The target is a bacterial phosphoheptose isomerase.

Target sequence: MASILAAANLIAEAFKNGHKILLCGNGGSAADCQHMAAEFVGVLRKEFPRAGLPAIALTTDTSFLTAYTNDCGFESVFEHQVKALGQANDVLIGISTSGNSVNVLRAIRAAQSIGMRTIGLTGERGELTTAAEVAICVPSSDTQHIQEAHSAIEHIICELVERSLFASE

Starting binder sequence: GSDEALLKVFKIIWYLIDGNYEIAVIFFRYSFKKYVDNKDALKVVYSMVKKFIDDNDDDDDDEYIKELKKLLEKIYKKLKQ

The predicted pose of the binder on its target:
Amino acid sequence: MASILAAANLIAEAFKNGHKILLCGNGGSAADCQHMAAEFVGVLRKEFPRAGLPAIALTTDTSFLTAYTNDCGFESVFEHQVKALGQANDVLIGISTSGNSVNVLRAIRAAQSIGMRTIGLTGERGELTTAAEVAICVPSSDTQHIQEAHSAIEHIICELVERSLFASE
Amino acid sequence: GSDEALLKVFKIIWYLIDGNYEIAVIFFRYSFKKYVDNKDALKVVYSMVKKFIDDNDDDDDDEYIKELKKLLEKIYKKLKQ
Repeated sequence: MASILAAANLIAEAFKNGHKILLCGNGGSAADCQHMAAEFVGVLRKEFPRAGLPAIALTTDTSFLTAYTNDCGFESVFEHQVKALGQANDVLIGISTSGNSVNVLRAIRAAQSIGMRTIGLTGERGELTTAAEVAICVPSSDTQHIQEAHSAIEHIICELVERSLFASE
Repeated sequence: GSDEALLKVFKIIWYLIDGNYEIAVIFFRYSFKKYVDNKDALKVVYSMVKKFIDDNDDDDDDEYIKELKKLLEKIYKKLKQ
């Protein structure tokens, strides 16, 4: 509960101050990144139209992902994009059900080194539970249950942020 | 989907909500919309919303509790269709 509110507050403050969200993760968590970015950029609730909010999933540029992985390696793929696209006070959301995805952890550390705020969506164990400034730790060891819980948590965060920024209902 | 898996995810989120009224409203409305055409899942949502309201029955005047009561009525009507 406190971690969900803290994450929503970090994101809302970033948007209020003209900053953006970057998201990274692998497999099903890469799809989560795209979904959450779309909910910010597009619309979360059809009955509540509002301005798009700046969010970019780092999981979608297949030209970069394939070329960089081929030439440099997969472990630094998100780290590289964070260094290229991130700015101080932007927010990185790293998603790793295991909490030990090297490319996510390296992205988190890179974000911190350039003054970004960091949020982790993870399970109950792994390095991400303590590496991010705010970590939302799903109390499960089952990857499918963690990913389903992340889906709900993403929606909750997006709506909390929306309520914080556009509280006219 | 699998009702056992759904119930485990709901229990996880219930734990993470930890009695926060606003998060509960957001989550239960999201769940109603997501499962509106799945009556087995919707029965689970109904029972969880009812339990949340019952667990907080000393706060009947709270606006979020009132919102949950309205949501419970909507779910009930949908289950009767």

All structures and effects described here are computational predictions, judged at the binding interface, and none was measured.

## Mutant 1

Ile13Ser/Ile26Trp/Phe27Glu changed a hydrophobic cluster on the binder. Ile13, in helix 1, had packed against target Ala149, Ala152 and Ile153. In helix 2, Ile26 had met target Ile156, Glu159, Leu160 and Arg163, while Phe27 had covered Ala152 and Ile156.

The mutant was predicted to diminish binding sharply, and it could not be placed reliably on the target. Polar groups on a largely nonpolar surface and a bulky ring at 26 were all plausible causes. The starting design remained the reference.

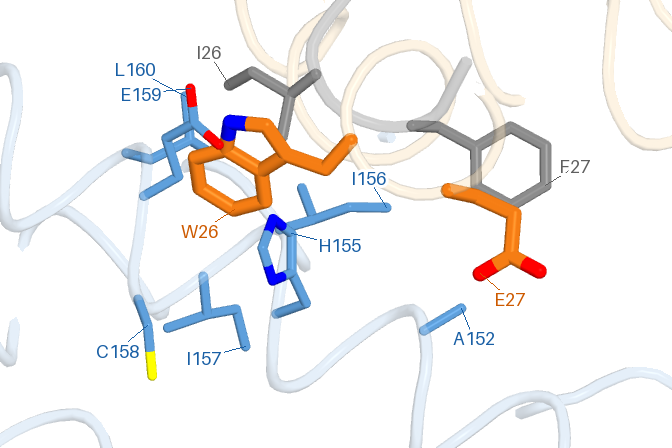
Ile26Trp and Phe27Glu, laid onto the earlier design's pose near target Ala152, Ile156, Glu159 and Leu160, with old side chains gray, new ones orange and target residues blue. Dashes in these pictures mark polar contacts in a single prediction; the description keeps to bonds found in a majority of the models.

## Mutant 2

In Val9Leu/Asp62Asn, the helix 1 valine had touched target His145 and Glu148, whereas the loop aspartate had no lasting target contact.

Predicted binding was essentially unchanged, and the reference stayed. Leu9 packed on target Ala149 instead, and binder Leu16 lost a backbone hydrogen bond to target Met1. The longer side chain seemed to trade one contact site for another.

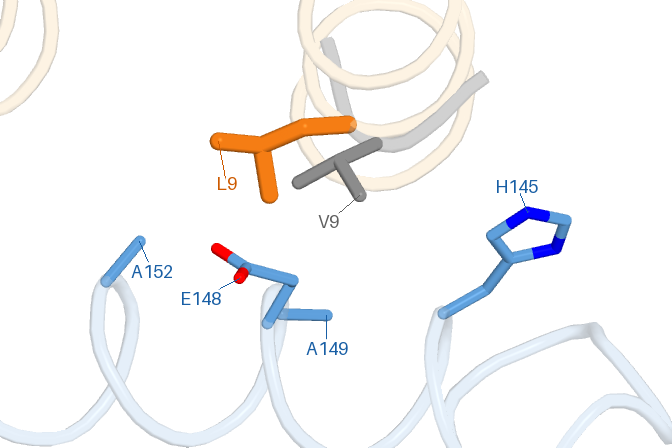
Val9Leu beside target His145, Glu148, Ala149 and Ala152.

## Mutant 3

Leu16Lys/Asn20Glu/Ile26Tyr altered the end of helix 1, the following loop and position 26. Binder Leu16 had packed on target Ile153 besides its backbone bond to Met1, Asn20 had rested on Met1, and Ile26 had lain against the helix bearing Ile156 and Leu160.

A large loss of binding was predicted, with no dependable pose, so the swaps were dropped. The aromatic ring may have crowded the target helix, or the new charges may have been costly to bury.

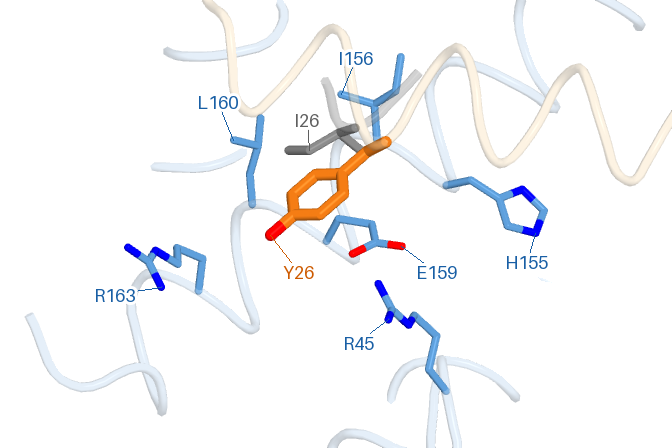
Ile26Tyr near target Ile156, Glu159, Leu160 and Arg163.

## Mutant 4

Ile17Asn/Ile23Met replaced a helix 1 residue that grazed target Met1 and a helix 2 residue nestled among target Ile4, Leu5, Ile156 and Leu160.

The pair was predicted to diminish binding greatly and was not kept. Asn17 reached target Ile4, but Met23 no longer touched Leu5. Helix 1 also lost contacts with target His145, Pro139 and Ile153, suggesting that the swaps had disturbed how it sat.

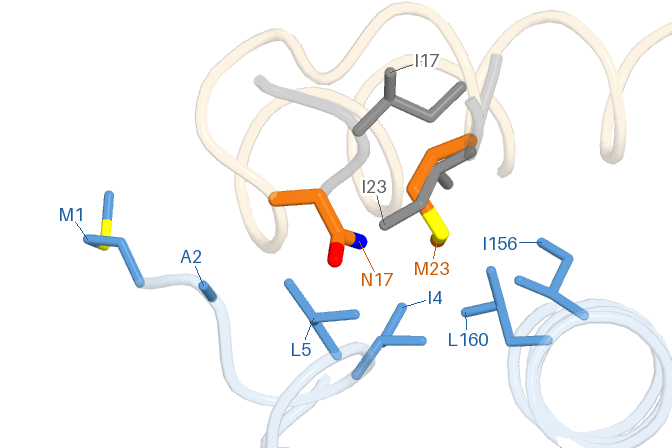
Ile23Met and Ile17Asn near target Met1, Ile4, Leu5, Ile156 and Leu160.

## Mutant 5

Ile12Val/Ile26Met shortened the helix 1 side chain lying on target Val138 and Pro139, and put an unbranched one against target Ile156, Glu159, Leu160 and Arg163.

Modelled binding fell steeply, leaving the reference in place. Both new residues kept their predecessors' partners, so the contacts explained little. Binder Ile13 lost target Ala152 and binder Glu22 lost Leu160, perhaps reflecting a looser fit.

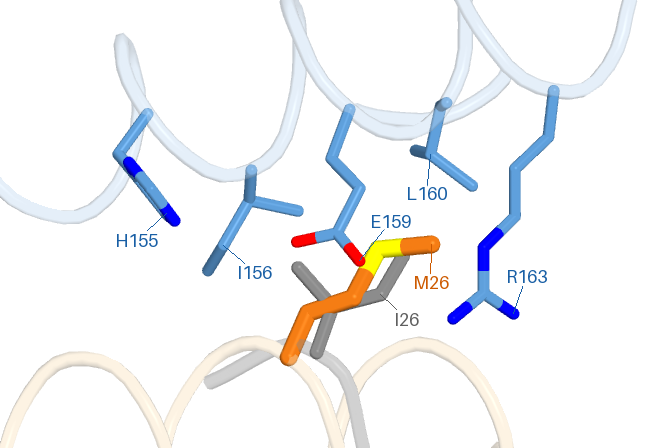
Ile26Met against target Ile156, Glu159, Leu160 and Arg163.

## Mutant 6

Ile13Met/Val25Glu changed the residue over target Ala149, Ala152 and Ile153, along with a helix 2 valine that only brushed target Arg163.

This combination was predicted to boost binding and became the reference. Met13 retained the same partners, while Glu25 formed a salt bridge with Arg163 despite lying near target Glu159. Binder Arg29 also paired with Glu159, though it approached target Arg45. Flexible methionine may have fitted the shallow alanine patch better, and the new charge pairs may have helped, but their shares could not be separated.

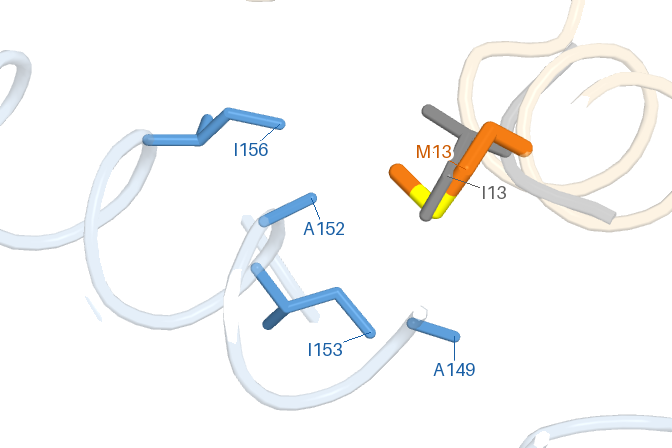
Ile13Met over target Ala149, Ala152, Ile153 and Ile156.

## Mutant 7

Ile12Lys/Ile26Val revisited the isoleucines facing the target's Val138–Pro139 loop and its Ile156–Arg163 stretch of helix.

Binding was predicted to hold roughly steady, and neither swap was adopted. Lys12 kept the loop packing, presumably through its hydrocarbon stem, and hydrogen-bonded to the Pro139 backbone. Val26 held Ile156 and Glu159 but fell short of Leu160 and Arg163. A compact branched residue appeared tolerable at 26, although lysine could have masked a cost.

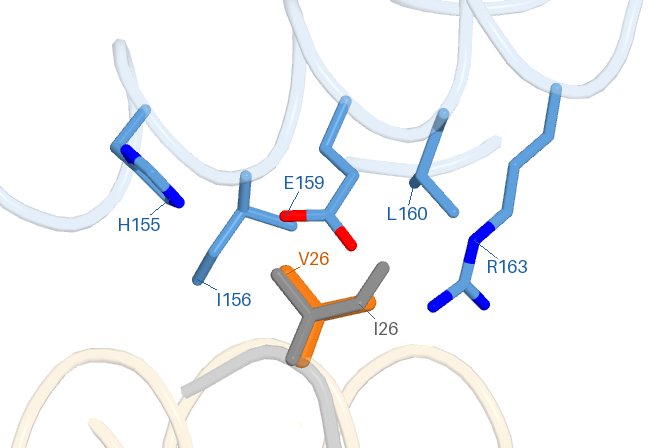
Ile26Val facing target Ile156, Glu159, Leu160 and Arg163.

## Mutant 8

Of the binder residues replaced in Ala5Arg/Tyr35Phe/Lys80Asn, Ala5 in helix 1 had just reached target His145. Those in helices 2 and 4 had no persistent target contact.

The prediction showed little change in binding, so the reference stood. Arg5 hydrogen-bonded to target Gln144, packed on His145 and Glu148, and made a salt bridge with Glu148. Binder Lys34 lost its own bridge to that glutamate, so one pairing may simply have replaced another.

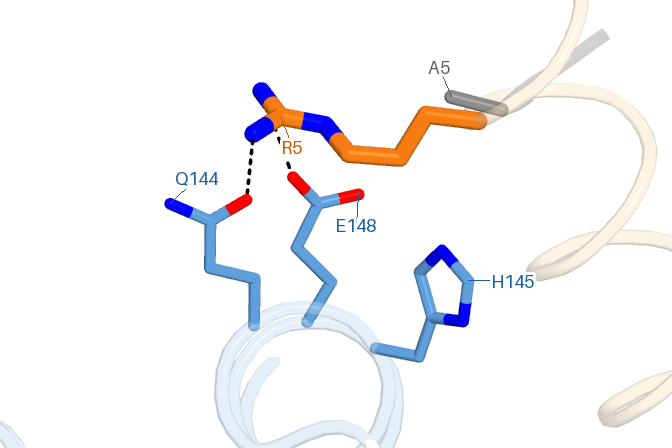
Ala5Arg beside target Gln144, His145 and Glu148.

## Mutant 9

Ala5Arg/Asp54Glu again replaced the alanine at the edge of target His145, now with a helix 3 swap away from the interface.

Again, predicted binding barely moved, and nothing was carried forward. Arg5 made the same contacts, this time without displacing the Lys34 bridge, so that exchange could not be the whole explanation. Exposed polar contacts probably gained little over contact with water.

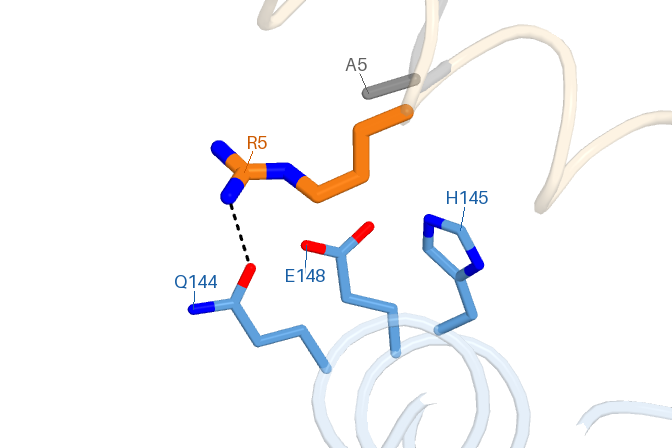
Ala5Arg near target Gln144, His145 and Glu148.

## Mutant 10

Ile12Asp/Ile26Trp put an acid where the binder had covered target Val138 and Pro139, and a large ring where it had met Ile156 and Leu160.

The swaps were predicted to diminish binding severely, gave no trustworthy pose and were discarded. Aspartate lacks lysine's long nonpolar stem, which could have mattered at 12. Every mutant with an aromatic residue at 26 had also lost its pose, though always alongside other swaps.

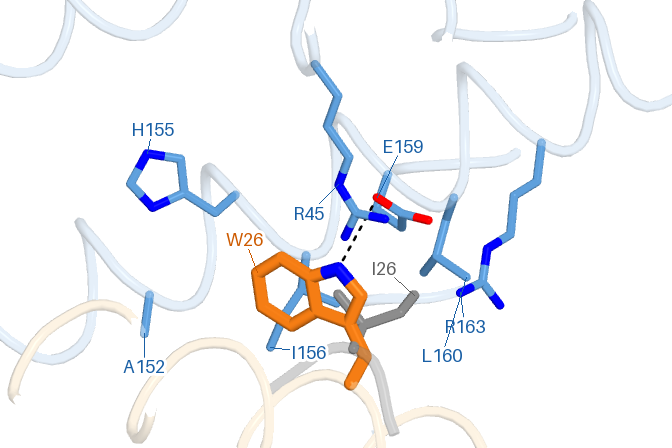
Ile26Trp near target Ile156, Glu159, Leu160 and Arg163.

## Mutant 11

Leu6Ala/Asp61Glu involved a helix 1 residue and a loop residue, neither in steady contact with the target.

The predicted effect on binding was negligible, and the reference was retained. Neither replacement engaged the target, which probably explained the indifference.

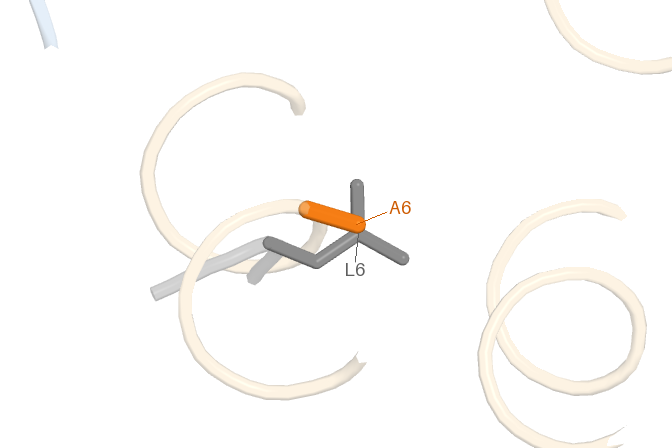
Leu6Ala, with no target residue close enough to be drawn.

## Mutant 12

Met13Leu/Glu22Leu/Arg29Ile replaced the methionine over target Ala149, Ala152 and Ile153, plus two charged helix 2 residues. Glu22 had packed on target Leu160 and formed a salt bridge with Arg163. Arg29 had paired with target Glu159 while lying near Arg45 and Arg163.

Binding was predicted to drop heavily, and the mutant was set aside. Leu13 and Leu22 preserved the packing partners, but both salt bridges vanished, Ile29 made no stable contact, and binder Phe27 lost target Ala152. Nonpolar residues may have suited this charged rim poorly, though the swap at 13 could also have contributed.

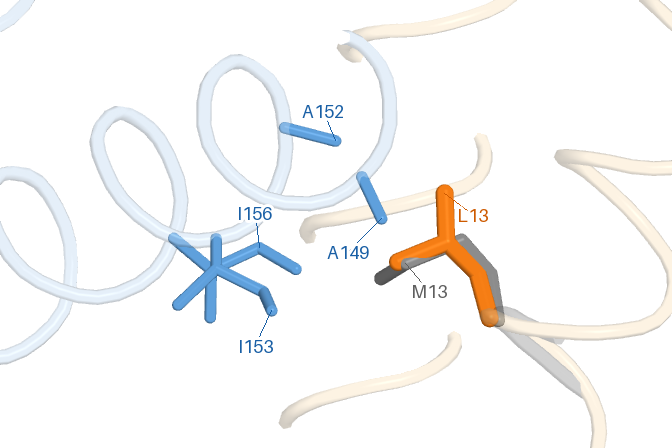
Met13Leu over target Ala149, Ala152, Ile153 and Ile156.

## Mutant 13

Lys8Gln/Met13Ile/Leu16Asn lay wholly in helix 1. Lys8 had leaned on target His145, Met13 had covered the alanine patch, and Leu16 had packed on Pro139 and bonded to the Met1 backbone.

The set was predicted to diminish binding and was not taken forward. Gln8 still met His145, but Ile13 missed Ala152, and Asn16 only skimmed its neighbours. Reduced nonpolar packing at 13 and 16 was a likely cause.

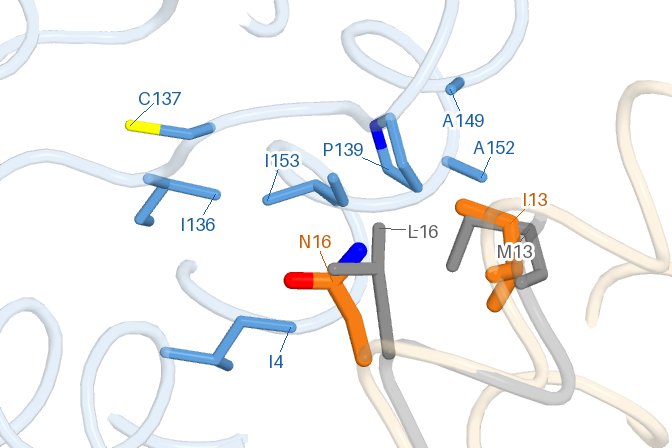
Leu16Asn and Met13Ile near target Ile4, Pro139, Ala149, Ala152 and Ile153.

## Mutant 14

Lys8Ser/Met13Tyr/Arg29Asn changed the binder's contacts with target His145, the Ala149/Ala152/Ile153 patch and Glu159, respectively.

Computed binding was much weaker, so the reference held. Ser8 still touched His145, while Asn29 had no steady partner. Tyr13 hydrogen-bonded to the backbone of target Glu148 but lost Ile153, and binder Leu16 moved from Pro139 to Ile153. The rigid ring may have been too large for the patch, displacing helix 1.

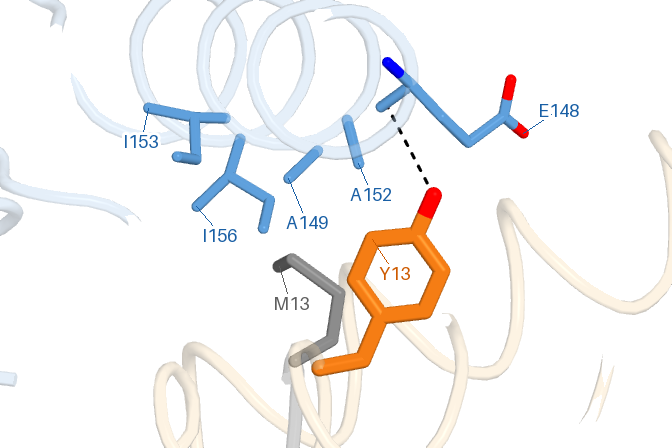
Met13Tyr beside target Glu148, Ala149, Ala152 and Ile153.

## Mutant 15

Val9Leu/Tyr15Pro/Arg29Asp replaced the valine on target His145 and Glu148, a helix 1 tyrosine on target Pro139, and the arginine that paired with target Glu159 near Arg45 and Arg163.

Together they were predicted to boost binding, making this the new reference. Leu9 packed on Ala149, Pro15 scarcely reached Pro139, and Asp29 had no stable contact. Binder Ile12 gained target His145, and Leu16 gained Val138 while losing its Met1 bond.

Val9Leu had been neutral in mutant 2, pointing toward the other swaps or the combination. Proline may have reseated the end of helix 1, and aspartate may have eased repulsion from the target's arginines. Removing Arg29 did not guarantee a gain, however, as mutants 12 and 14 showed.

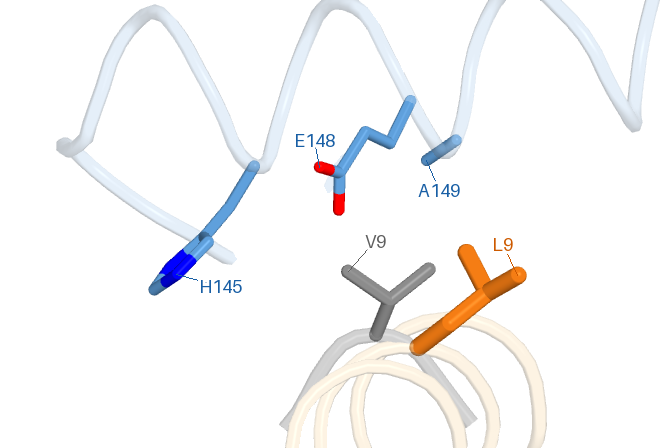
Val9Leu near target His145, Glu148 and Ala149.

## Mutant 16

Ala5Arg/Glu67Arg introduced arginines in helices 1 and 4, where neither old residue now had a consistent target contact.

Predicted binding stayed about level, and the reference was kept. Arg5 again formed a salt bridge with target Glu148, while Arg67 came near the like-charged target Arg163. These effects may have cancelled, although Arg5 had brought no evident gain earlier either.

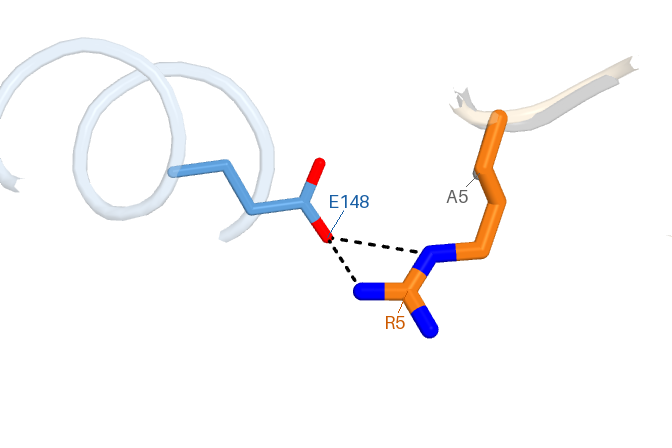
Ala5Arg beside target Glu148.

## The final design and the target's preferences

Mutant 15 was the best overall, carrying Val9Leu/Ile13Met/Tyr15Pro/Val25Glu/Arg29Asp. It was predicted to bind far better than the starting design, with a confidently modelled interface.

Final binder sequence: GSDEALLKLFKIMWPLIDGNYEIAEIFFDYSFKKYVDNKDALKVVYSMVKKFIDDNDDDDDDEYIKELKKLLEKIYKKLKQ

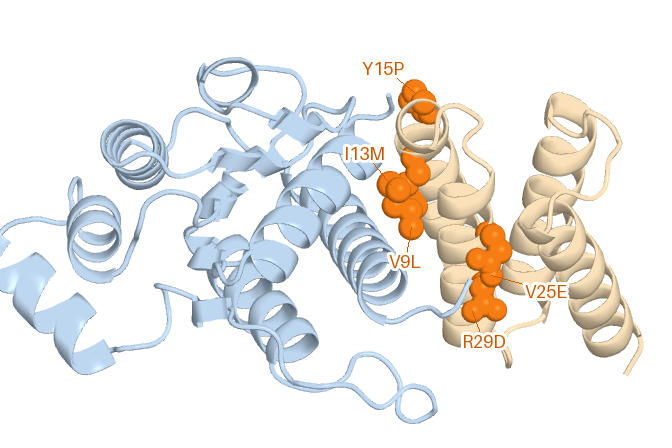
The whole final complex, with the target pale blue, the binder pale orange and side chains that differ from the start as orange spheres.

The predictions favored close nonpolar packing by the binder's first two helices, with acidic residues at the rim. Because swaps always came in groups, preferences at individual positions remained inferences.

In helix 1, the favored arrangement put methionine at 13 against target Ala149 and Ile153, with leucine or valine at 9. The target's Val138–Pro139 loop was best covered by leucine at 16 and a side chain with enough hydrocarbon reach at 12, such as isoleucine or lysine. In helix 2, Ile23 met target Ile4, Leu5 and Ile156, a compact branched residue at 26 lay on Ile156, and Phe27 and Tyr30 shared Ala152. Glutamates at binder positions 22 and 25 complemented target Arg163, and aspartate fared best at 29.

The predictions disfavored mutants with aromatics or methionine at 26, methionine at 23, serine or tyrosine at 13, valine or aspartate at 12, polar residues at 16, or nonpolar residues at 22 and 29. An extra salt bridge to target Glu148 and swaps away from the interface offered no clear predicted benefit.